# Nanobody mutations at the interface with Bordetella YigI

The starting design was a nanobody that sat against the medium/long-chain acyl-CoA thioesterase YigI from Bordetella through its CDR2 and CDR3 loops. Structures and binding outcomes on this page all came from computation, with none measured experimentally.

Target sequence, possibly one domain of the protein: MIGPFRHLAIHATNLASVMTGFEHNPFLHSLGAVIQSWGDGKIVLSMDLRPQHLNRQGALQGGVVCALLDAACGYSGLVPQMDDSQGNAVTISLAINFIGSVTGGQVLATGTVTGRGRKIYFARAEVCTPDGRILASAQGSFKYGGPQLMASSSTENPA

Starting nanobody: QVQLVESGGGSVQAGGSLRLSCAASGRTFSIKIMAWFRQAPGKERENVAVIWLETGSTYYAESVKGRFTISRDNAKNTVYLQMNSLKPEDTAVYYCAASTDRFIPIGRRENYDYWGQGTQVTVSS

Structure prediction before any mutation:
Amino acid sequence: MIGPFRHLAIHATNLASVMTGFEHNPFLHSLGAVIQSWGDGKIVLSMDLRPQHLNRQGALQGGVVCALLDAACGYSGLVPQMDDSQGNAVTISLAINFIGSVTGGQVLATGTVTGRGRKIYFARAEVCTPDGRILASAQGSFKYGGPQLMASSSTENPA
Amino acid sequence: QVQLVESGGGSVQAGGSLRLSCAASGRTFSIKIMAWFRQAPGKERENVAVIWLETGSTYYAESVKGRFTISRDNAKNTVYLQMNSLKPEDTAVYYCAASTDRFIPIGRRENYDYWGQGTQVTVSS
Repeated sequence: MIGPFRHLAIHATNLASVMTGFEHNPFLHSLGAVIQSWGDGKIVLSMDLRPQHLNRQGALQGGVVCALLDAACGYSGLVPQMDDSQGNAVTISLAINFIGSVTGGQVLATGTVTGRGRKIYFARAEVCTPDGRILASAQGSFKYGGPQLMASSSTENPA
Repeated sequence: QVQLVESGGGSVQAGGSLRLSCAASGRTFSIKIMAWFRQAPGKERENVAVIWLETGSTYYAESVKGRFTISRDNAKNTVYLQMNSLKPEDTAVYYCAASTDRFIPIGRRENYDYWGQGTQVTVSS
């Protein structure tokens, strides 16, 4: 019998939504962060702003922005593992520029791997509003603690 | 290529509901994001709602949050916009849009590759 039933997760469950809710990362889960998409050496996270994310001025707290940037950078190097949560990474360094602010709505954090070594990878990230206004940017270095990397595609288009 | 066809527009009294549909055809496997935009007379086209087709995650403009719901039926290559508690300010032509790139600024119309012809929604007081 051909095994179409081995793909029941695609058909019978919303496996992507279970994986993307960060049930295996209590901190990001508690923030309400969600993986929106991944692929081509990139990842997009989103977070709806809640009152507990805001500072005394009603703006998105800088520490929450840092958490999103760190996660976007870190998970960008682990994207081949998103379907079963196998990979790990540890932040070695993260440099952040705070550029703008926001008081409500949703923010998107996009992470992109910028270079890979044997045990370390480099990534950058931005946190933006849905309309593309940049709130913060980061670059950092991360140490692998898990499975092999997929090689970067040489056919990637700027689209 | 991809074609988008909207349906379900019409006239309704304030407080009423309508459900819009957007059926996609052609190379639909390449679509990653679908969205609803609207354009009222004399105003610029604005984003209303967005859905990431792979995850089902959604975004809503503040003016419609809590009243509108975007949803998908991937088997039918169709997205829906359920519009509840309609107000005269919701009167507009509603457009379906699609992108093959999941890493775009989702609220900006220029980042969407495919557009439907639009369907009129009129909300009378």

Residues are numbered sequentially along each chain, without an antibody numbering scheme.

In CDR2, W52, T55 and S57 gathered around the target's Q36, while Y59 rested against the target's Q106 and P130. In CDR3, R102 hydrogen-bonded to the target strand at S37 and W38, with F103 nestled beside it. The stretch from the nanobody's P105 to R108 followed the target's P130–G132 loop.

Each candidate was made from, and compared with, the best design up to that point, called the parent sequence.

## The CDR3 and CDR2 contacts

The first candidate carried F103H. The nanobody's phenylalanine had lain among the target's W38, K42, I43 and V44. With histidine there, the hold on the target was predicted to loosen greatly, and the mutation was dropped. The candidate could not be placed on the target with confidence. Histidine is smaller and more polar than phenylalanine, and probably suited this largely nonpolar patch poorly.

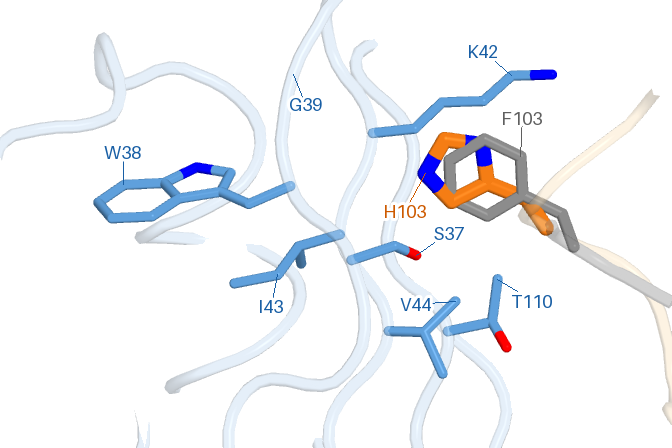
F103H near target residues W38, K42, I43 and V44, with the old side chain in gray, the new one in orange and the target's residues in blue. Here and below, any dashes link polar atoms that lie close in one sampled model; a bond that most other predictions lack is treated as absent in the text.

S57N and G107N were tested together. S57 had touched and hydrogen-bonded to the target's Q36, and G107 had shared a backbone hydrogen bond with the target's P130. The computed verdict was neutral, so the parent sequence stayed. Both asparagines kept the old contacts. N57 added a hydrogen bond to the backbone of the target's I35, while N107 leaned on the target's P130 and D131 and bonded to the D131 backbone. The new bonds may only have repaid the cost of taking polar groups out of water.

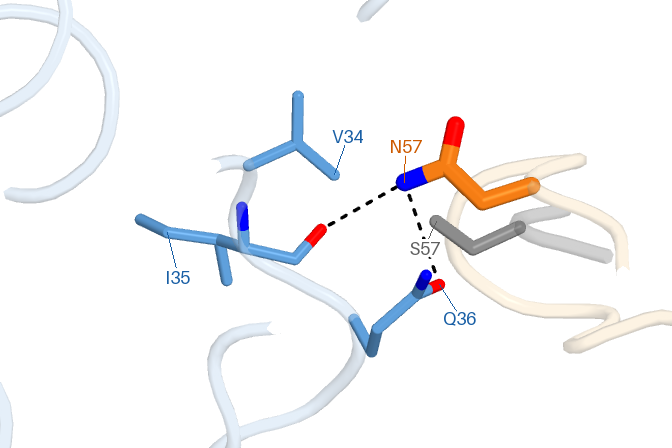
S57N beside target residues V34, I35 and Q36.

Another candidate paired T55S with F103Y. T55 had rested against the target's Q36 and bonded to its backbone, and F103 had occupied the patch around the target's W38 and V44. Predicted binding worsened sharply, and neither mutation was kept. No reliable binding position emerged. Tyrosine's hydroxyl may have been unwelcome in that patch, as histidine's polar ring seemed to be, but the loss of threonine's methyl group could also have contributed.

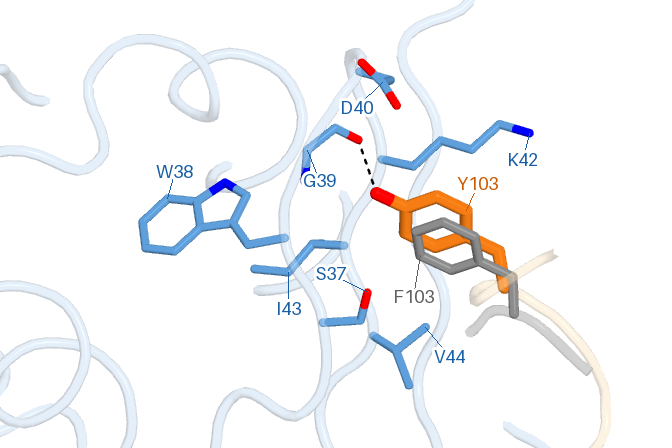
F103Y with target residues W38, K42, I43 and V44.

Y59I came with G107D. The tyrosine had lain against the target's Q106 and P130, and the glycine had bonded to P130 through its backbone. Introduced into the parent sequence, the pair severely impaired modelled binding and was discarded. The arrangement of the complex became uncertain. Isoleucine lacks a broad ring to set against proline, and aspartate would bring negative charge close to the target's D131. Either could have been responsible.

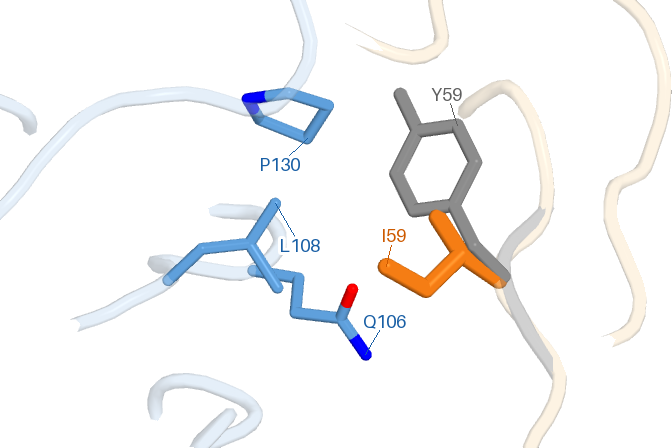
Y59I laid onto the earlier design's pose, near target residues Q106, L108 and P130.

## Around the Q36–W38 strand

The next mutations were W52Y and R102K. W52 had touched the target's Q36 and L108, while R102 had lain along the target's S37 and hydrogen-bonded to S37 and W38. With both, the nanobody was expected to rank above the parent sequence as a binder, and this candidate became the new parent. Y52 kept the Q36 contact and exchanged L108 for S37, and K102 reproduced all of arginine's contacts. The smaller ring may have fitted the strand better, or lysine may have done the same job with less bulk. Their effects were not separated.

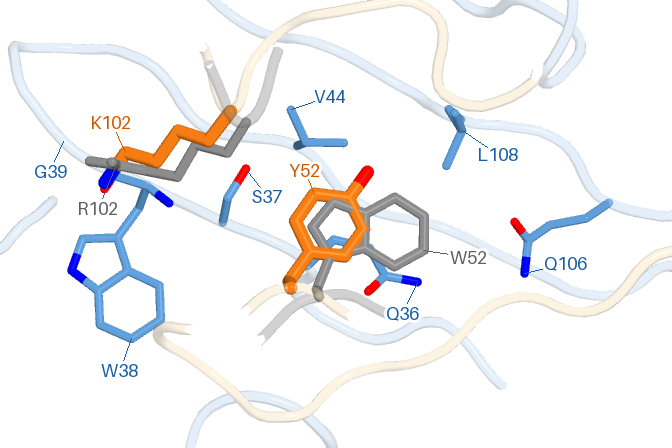
W52Y and R102K near target residues Q36, S37, W38 and L108.

F103N replaced the ring that had met the target's W38, K42, I43 and V44. With asparagine present, the predicted grip weakened drastically, and the phenylalanine was retained. The model gave no dependable placement. Taken with histidine and, less cleanly, tyrosine, this suggested that the site preferred a large side chain free of polar groups.

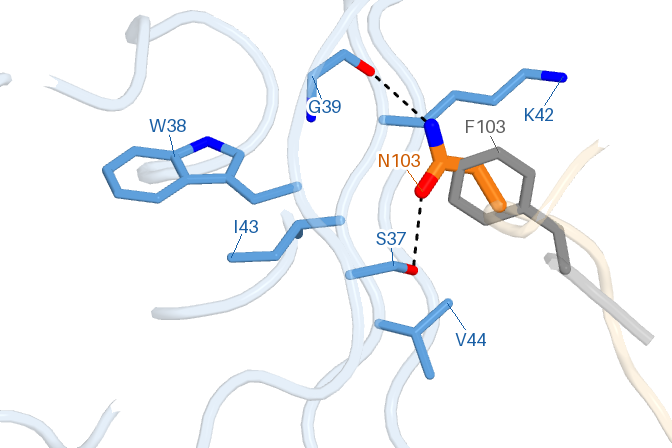
F103N among target residues W38, K42, I43 and V44.

S57T added a methyl group to the serine that had touched and bonded to the target's Q36. The computed result was a large loss, and the candidate was set aside. T57 kept the hydrogen bond but no longer sat snugly against Q36, while the nanobody's L53 picked up contact with the target's F5. Since asparagine had been tolerated in an earlier pair, size alone seemed an unlikely cause. Threonine branches next to the backbone and may have strained the CDR2 turn.

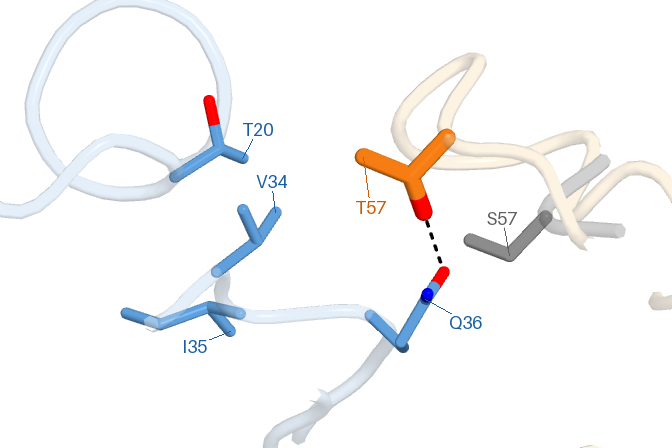
S57T beside target residues V34, I35 and Q36.

E54I altered a CDR2 glutamate that had only grazed the target's W38. Modelled binding declined, so the parent sequence was unchanged. I54 found no lasting partner, and the nanobody's F103 lost contact with the target's I43. The new hydrophobic group apparently had nothing to bury itself against, though the contacts did not explain the effect on F103.

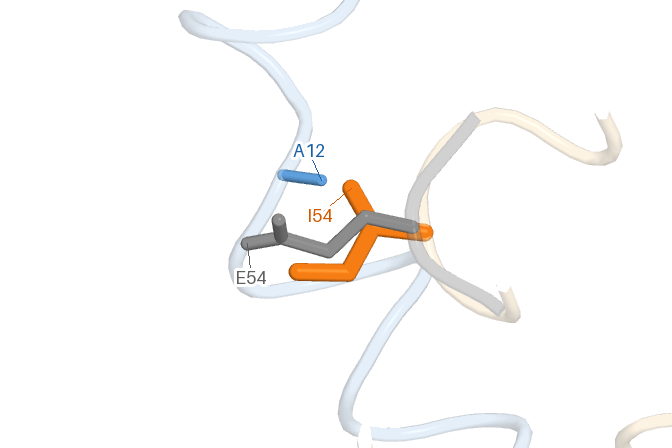
E54I and target residue A12, with the old binder laid onto the new pose.

Y59E and I106L were introduced together. Y59 had contacted the target's Q106 and P130, and I106 had rested against the target's L108 and P130 while bonding to the P130 backbone. The combination was predicted to impair binding heavily and was not carried forward. No trustworthy pose was found. Glutamate replaced an aromatic face with a charge, and leucine moved the branch point of a close-fitting side chain. Both mutations sat against P130, so either or both may have disturbed that contact.

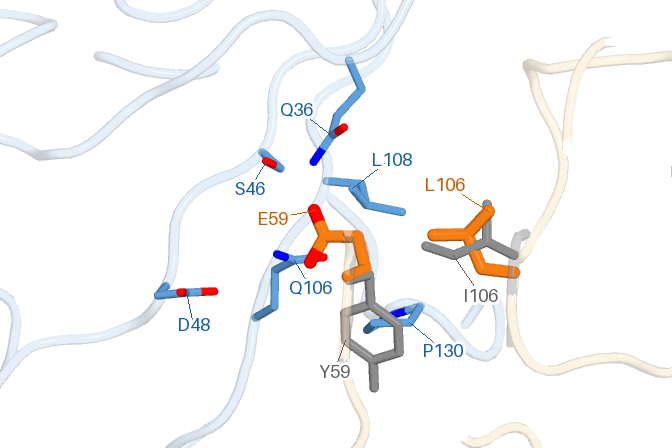
Y59E and I106L laid onto the earlier design's pose, near target residues Q106, L108 and P130.

Y59W was combined with K102S. The tyrosine had met the target's Q106 and P130, and the lysine had run along the target's S37, bonding to it and to the W38 backbone. This candidate was expected to rank below the parent sequence and was dropped. W59 kept both contacts and added a hydrogen bond to Q106, whereas S102 was left with only a hydrogen bond to S37. Serine was probably too short to do what lysine and arginine had done, although a cost from tryptophan could not be excluded.

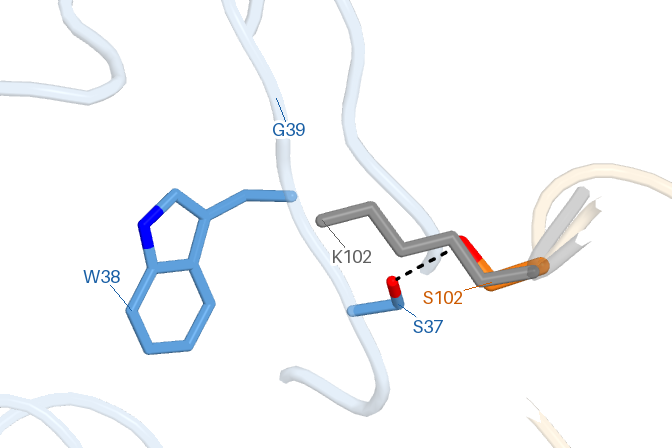
K102S beside target residues S37, W38 and G39.

## CDR3 beside P130 and D131

G107A gave a methyl group to a residue whose only link to the target had been its backbone bond with P130. With alanine in place, the hold was predicted to tighten, and the mutation joined the parent sequence. A107 kept the bond and settled against the target's P130 and D131, although the nanobody's F103 lost touch with the target's I43. The methyl probably filled a small gap and steadied the loop, without the polar group that asparagine or aspartate had brought.

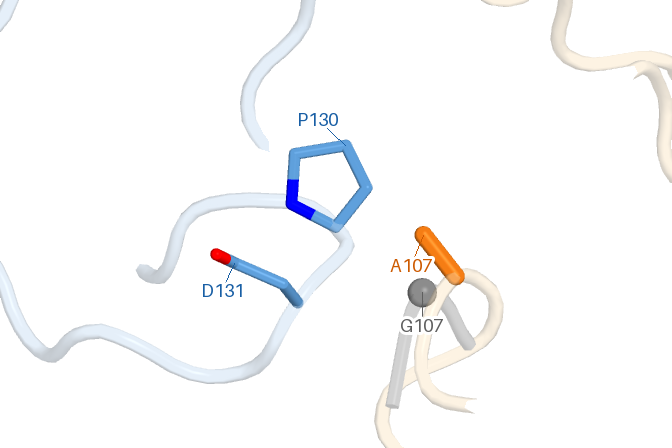
G107A against target residues P130 and D131.

L53I and A107M followed. L53 had no regular target contact in this parent sequence, while A107 had touched the target's P130 and D131 and bonded to P130. The computed verdict was a heavy loss, and both were rejected. I53 made no steady contact either, and M107 still touched both residues but lost the backbone bond. The nanobody's P105 and R108 also parted from D131, and its Y52 replaced S57 in bonding to the target's Q36. Methionine may have wedged the loops apart, though L53I was never tested alone.

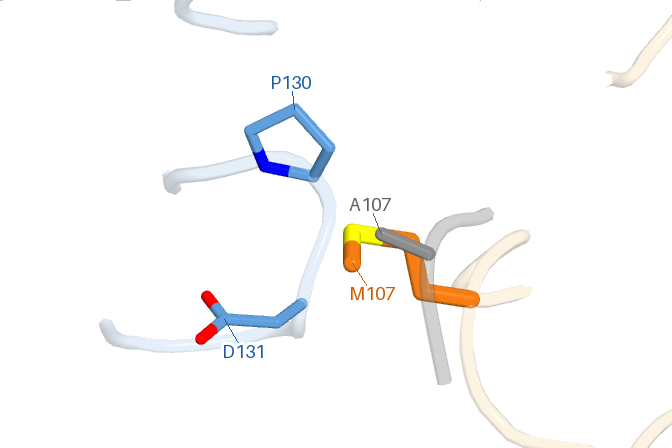
A107M against target residues P130 and D131.

## CDR1 and CDR2

K32Y in CDR1 was paired with N111S in CDR3. Neither original residue had touched the target consistently. Predicted binding improved, and the candidate became the parent sequence. The new residues made no steady contact themselves, but the pose shifted, and the nanobody's M34, L53 and N74 all came against the target's F5. The benefit was probably indirect, arising from enclosure of this hydrophobic ring near the target's N-terminus. Neither mutation could be credited individually.

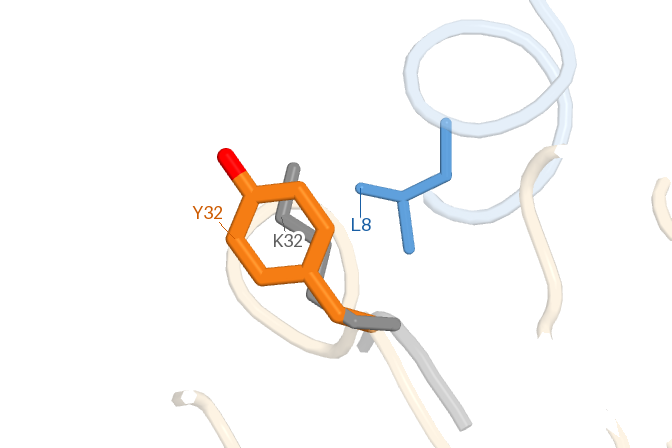
K32Y with target residue L8.

F29R replaced a CDR1 phenylalanine that had just brushed the target's P4. It left modelled binding essentially unaltered and was not adopted. R29 hydrogen-bonded to the target's R6 through its own backbone, an interaction that did not require an arginine side chain.

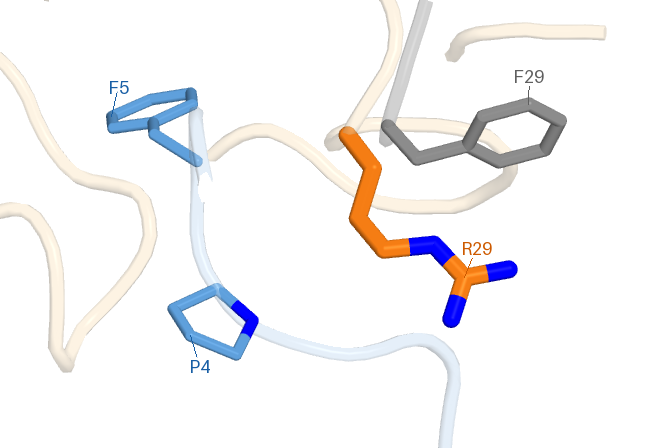
F29R near target residues P4 and F5.

Y52F removed the hydroxyl from the ring lying against the target's Q36 and S37. The candidate was expected to rank alongside the parent sequence, which kept its tyrosine. F52 preserved both contacts, while the nanobody's S57 lost its hydrogen bond to Q36. Neither that bond nor the tyrosine hydroxyl appeared to be essential.

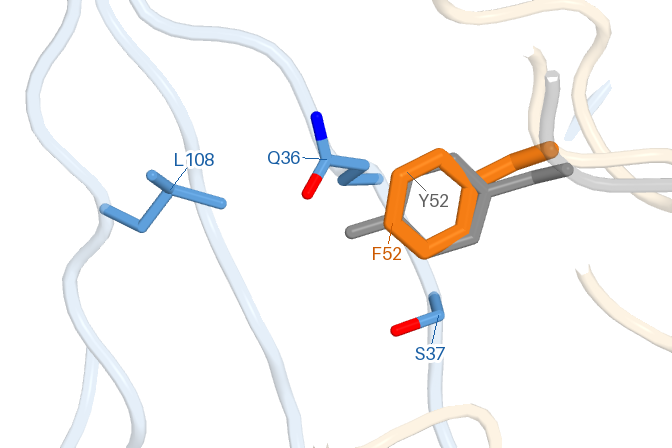
Y52F near target residues Q36, S37 and L108.

F29L put leucine in place of the ring that had skimmed the target's P4. With this mutation, the predicted hold stayed about the same, and the parent sequence stood. L29 had no persistent target contact. Since aromatic, charged and aliphatic residues all fared alike, this side chain probably contributed little.

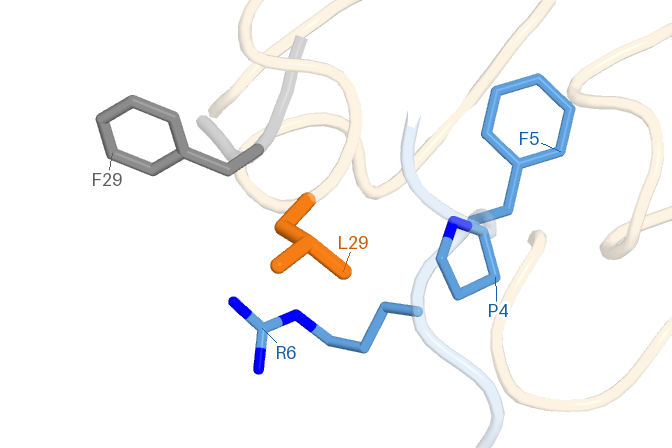
F29L near target residues P4, F5 and R6.

S57G removed the side chain that had touched and bonded to the target's Q36. The computed outcome was a gain, and the mutation was kept. G57 made only glancing contact with Q36, but its neighbours rearranged. The nanobody's T55 lay against Q36 and switched its hydrogen bond from the backbone to the side chain, and its T58 formed a backbone bond to the target's Q106. The nanobody's Y52 left the target's S37, and its K65 lost a salt bridge with the target's D48. Glycine may have let CDR2 relax into a better shape. That would fit the series, since glycine and asparagine readily adopt turn conformations that threonine resists.

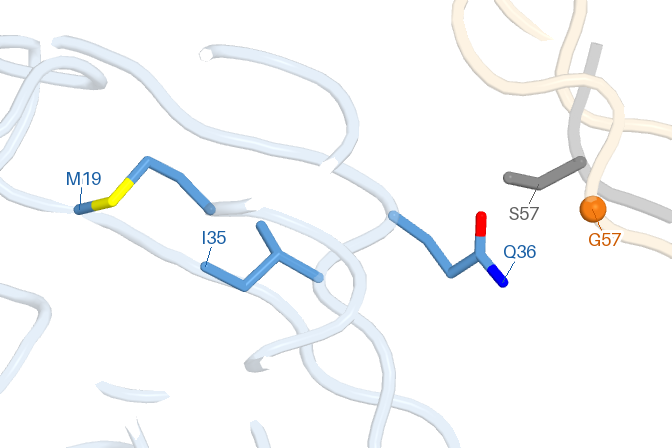
S57G beside target residues I35 and Q36.

## The complete interface

The best design overall carried K32Y, W52Y, S57G, R102K, G107A and N111S, and was predicted to bind far better than the starting nanobody.

Final nanobody: QVQLVESGGGSVQAGGSLRLSCAASGRTFSIYIMAWFRQAPGKERENVAVIYLETGGTYYAESVKGRFTISRDNAKNTVYLQMNSLKPEDTAVYYCAASTDKFIPIARRESYDYWGQGTQVTVSS

Its interface was modelled with confidence. CDR2 and CDR3 still held the target's Q36–W38 strand and P130 loop, with the nanobody's F103 again touching the target's I43. The target's F5 was surrounded by the nanobody's A24, T28, M34, L53, N74 and N77. The nanobody's Y32 now hydrogen-bonded to the target's R6 and lay against it, as did E54 without the bond.

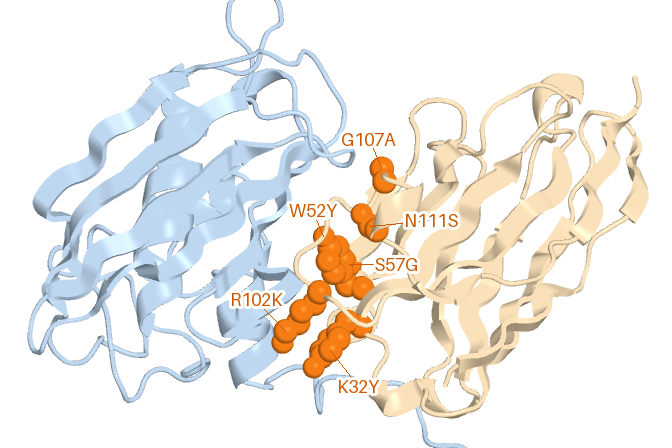
The whole final complex, with the target in pale blue, the nanobody in pale orange and the side chains that differ from the start as orange spheres.

## What YigI wants from a binder

The predictions favored phenylalanine at nanobody position 103, against the target's W38, K42, I43 and V44, and disfavored every more polar replacement tried. Position 102 appeared to need a long side chain, such as lysine or arginine, to follow the target's S37 and reach the W38 backbone.

At the target's P130 loop, the predictions favored a small alanine at nanobody position 107 with its backbone hydrogen bond intact, supported by I106 and Y59. Candidates with aspartate or methionine at 107, leucine at 106, or a nonaromatic residue at 59 fared very poorly, although each carried a second mutation.

Around the target's Q36, the modelled preference was for tyrosine or phenylalanine at nanobody position 52 and glycine at 57, with T55 supplying a hydrogen bond. Threonine at 57 and isoleucine at 54 were best avoided, while position 29 tolerated varied side chains. The stronger predicted binders also enclosed the target's F5 with CDR and framework residues. Throughout, added hydrogen bonds did not by themselves raise predicted affinity, and close fit and loop shape seemed to matter more.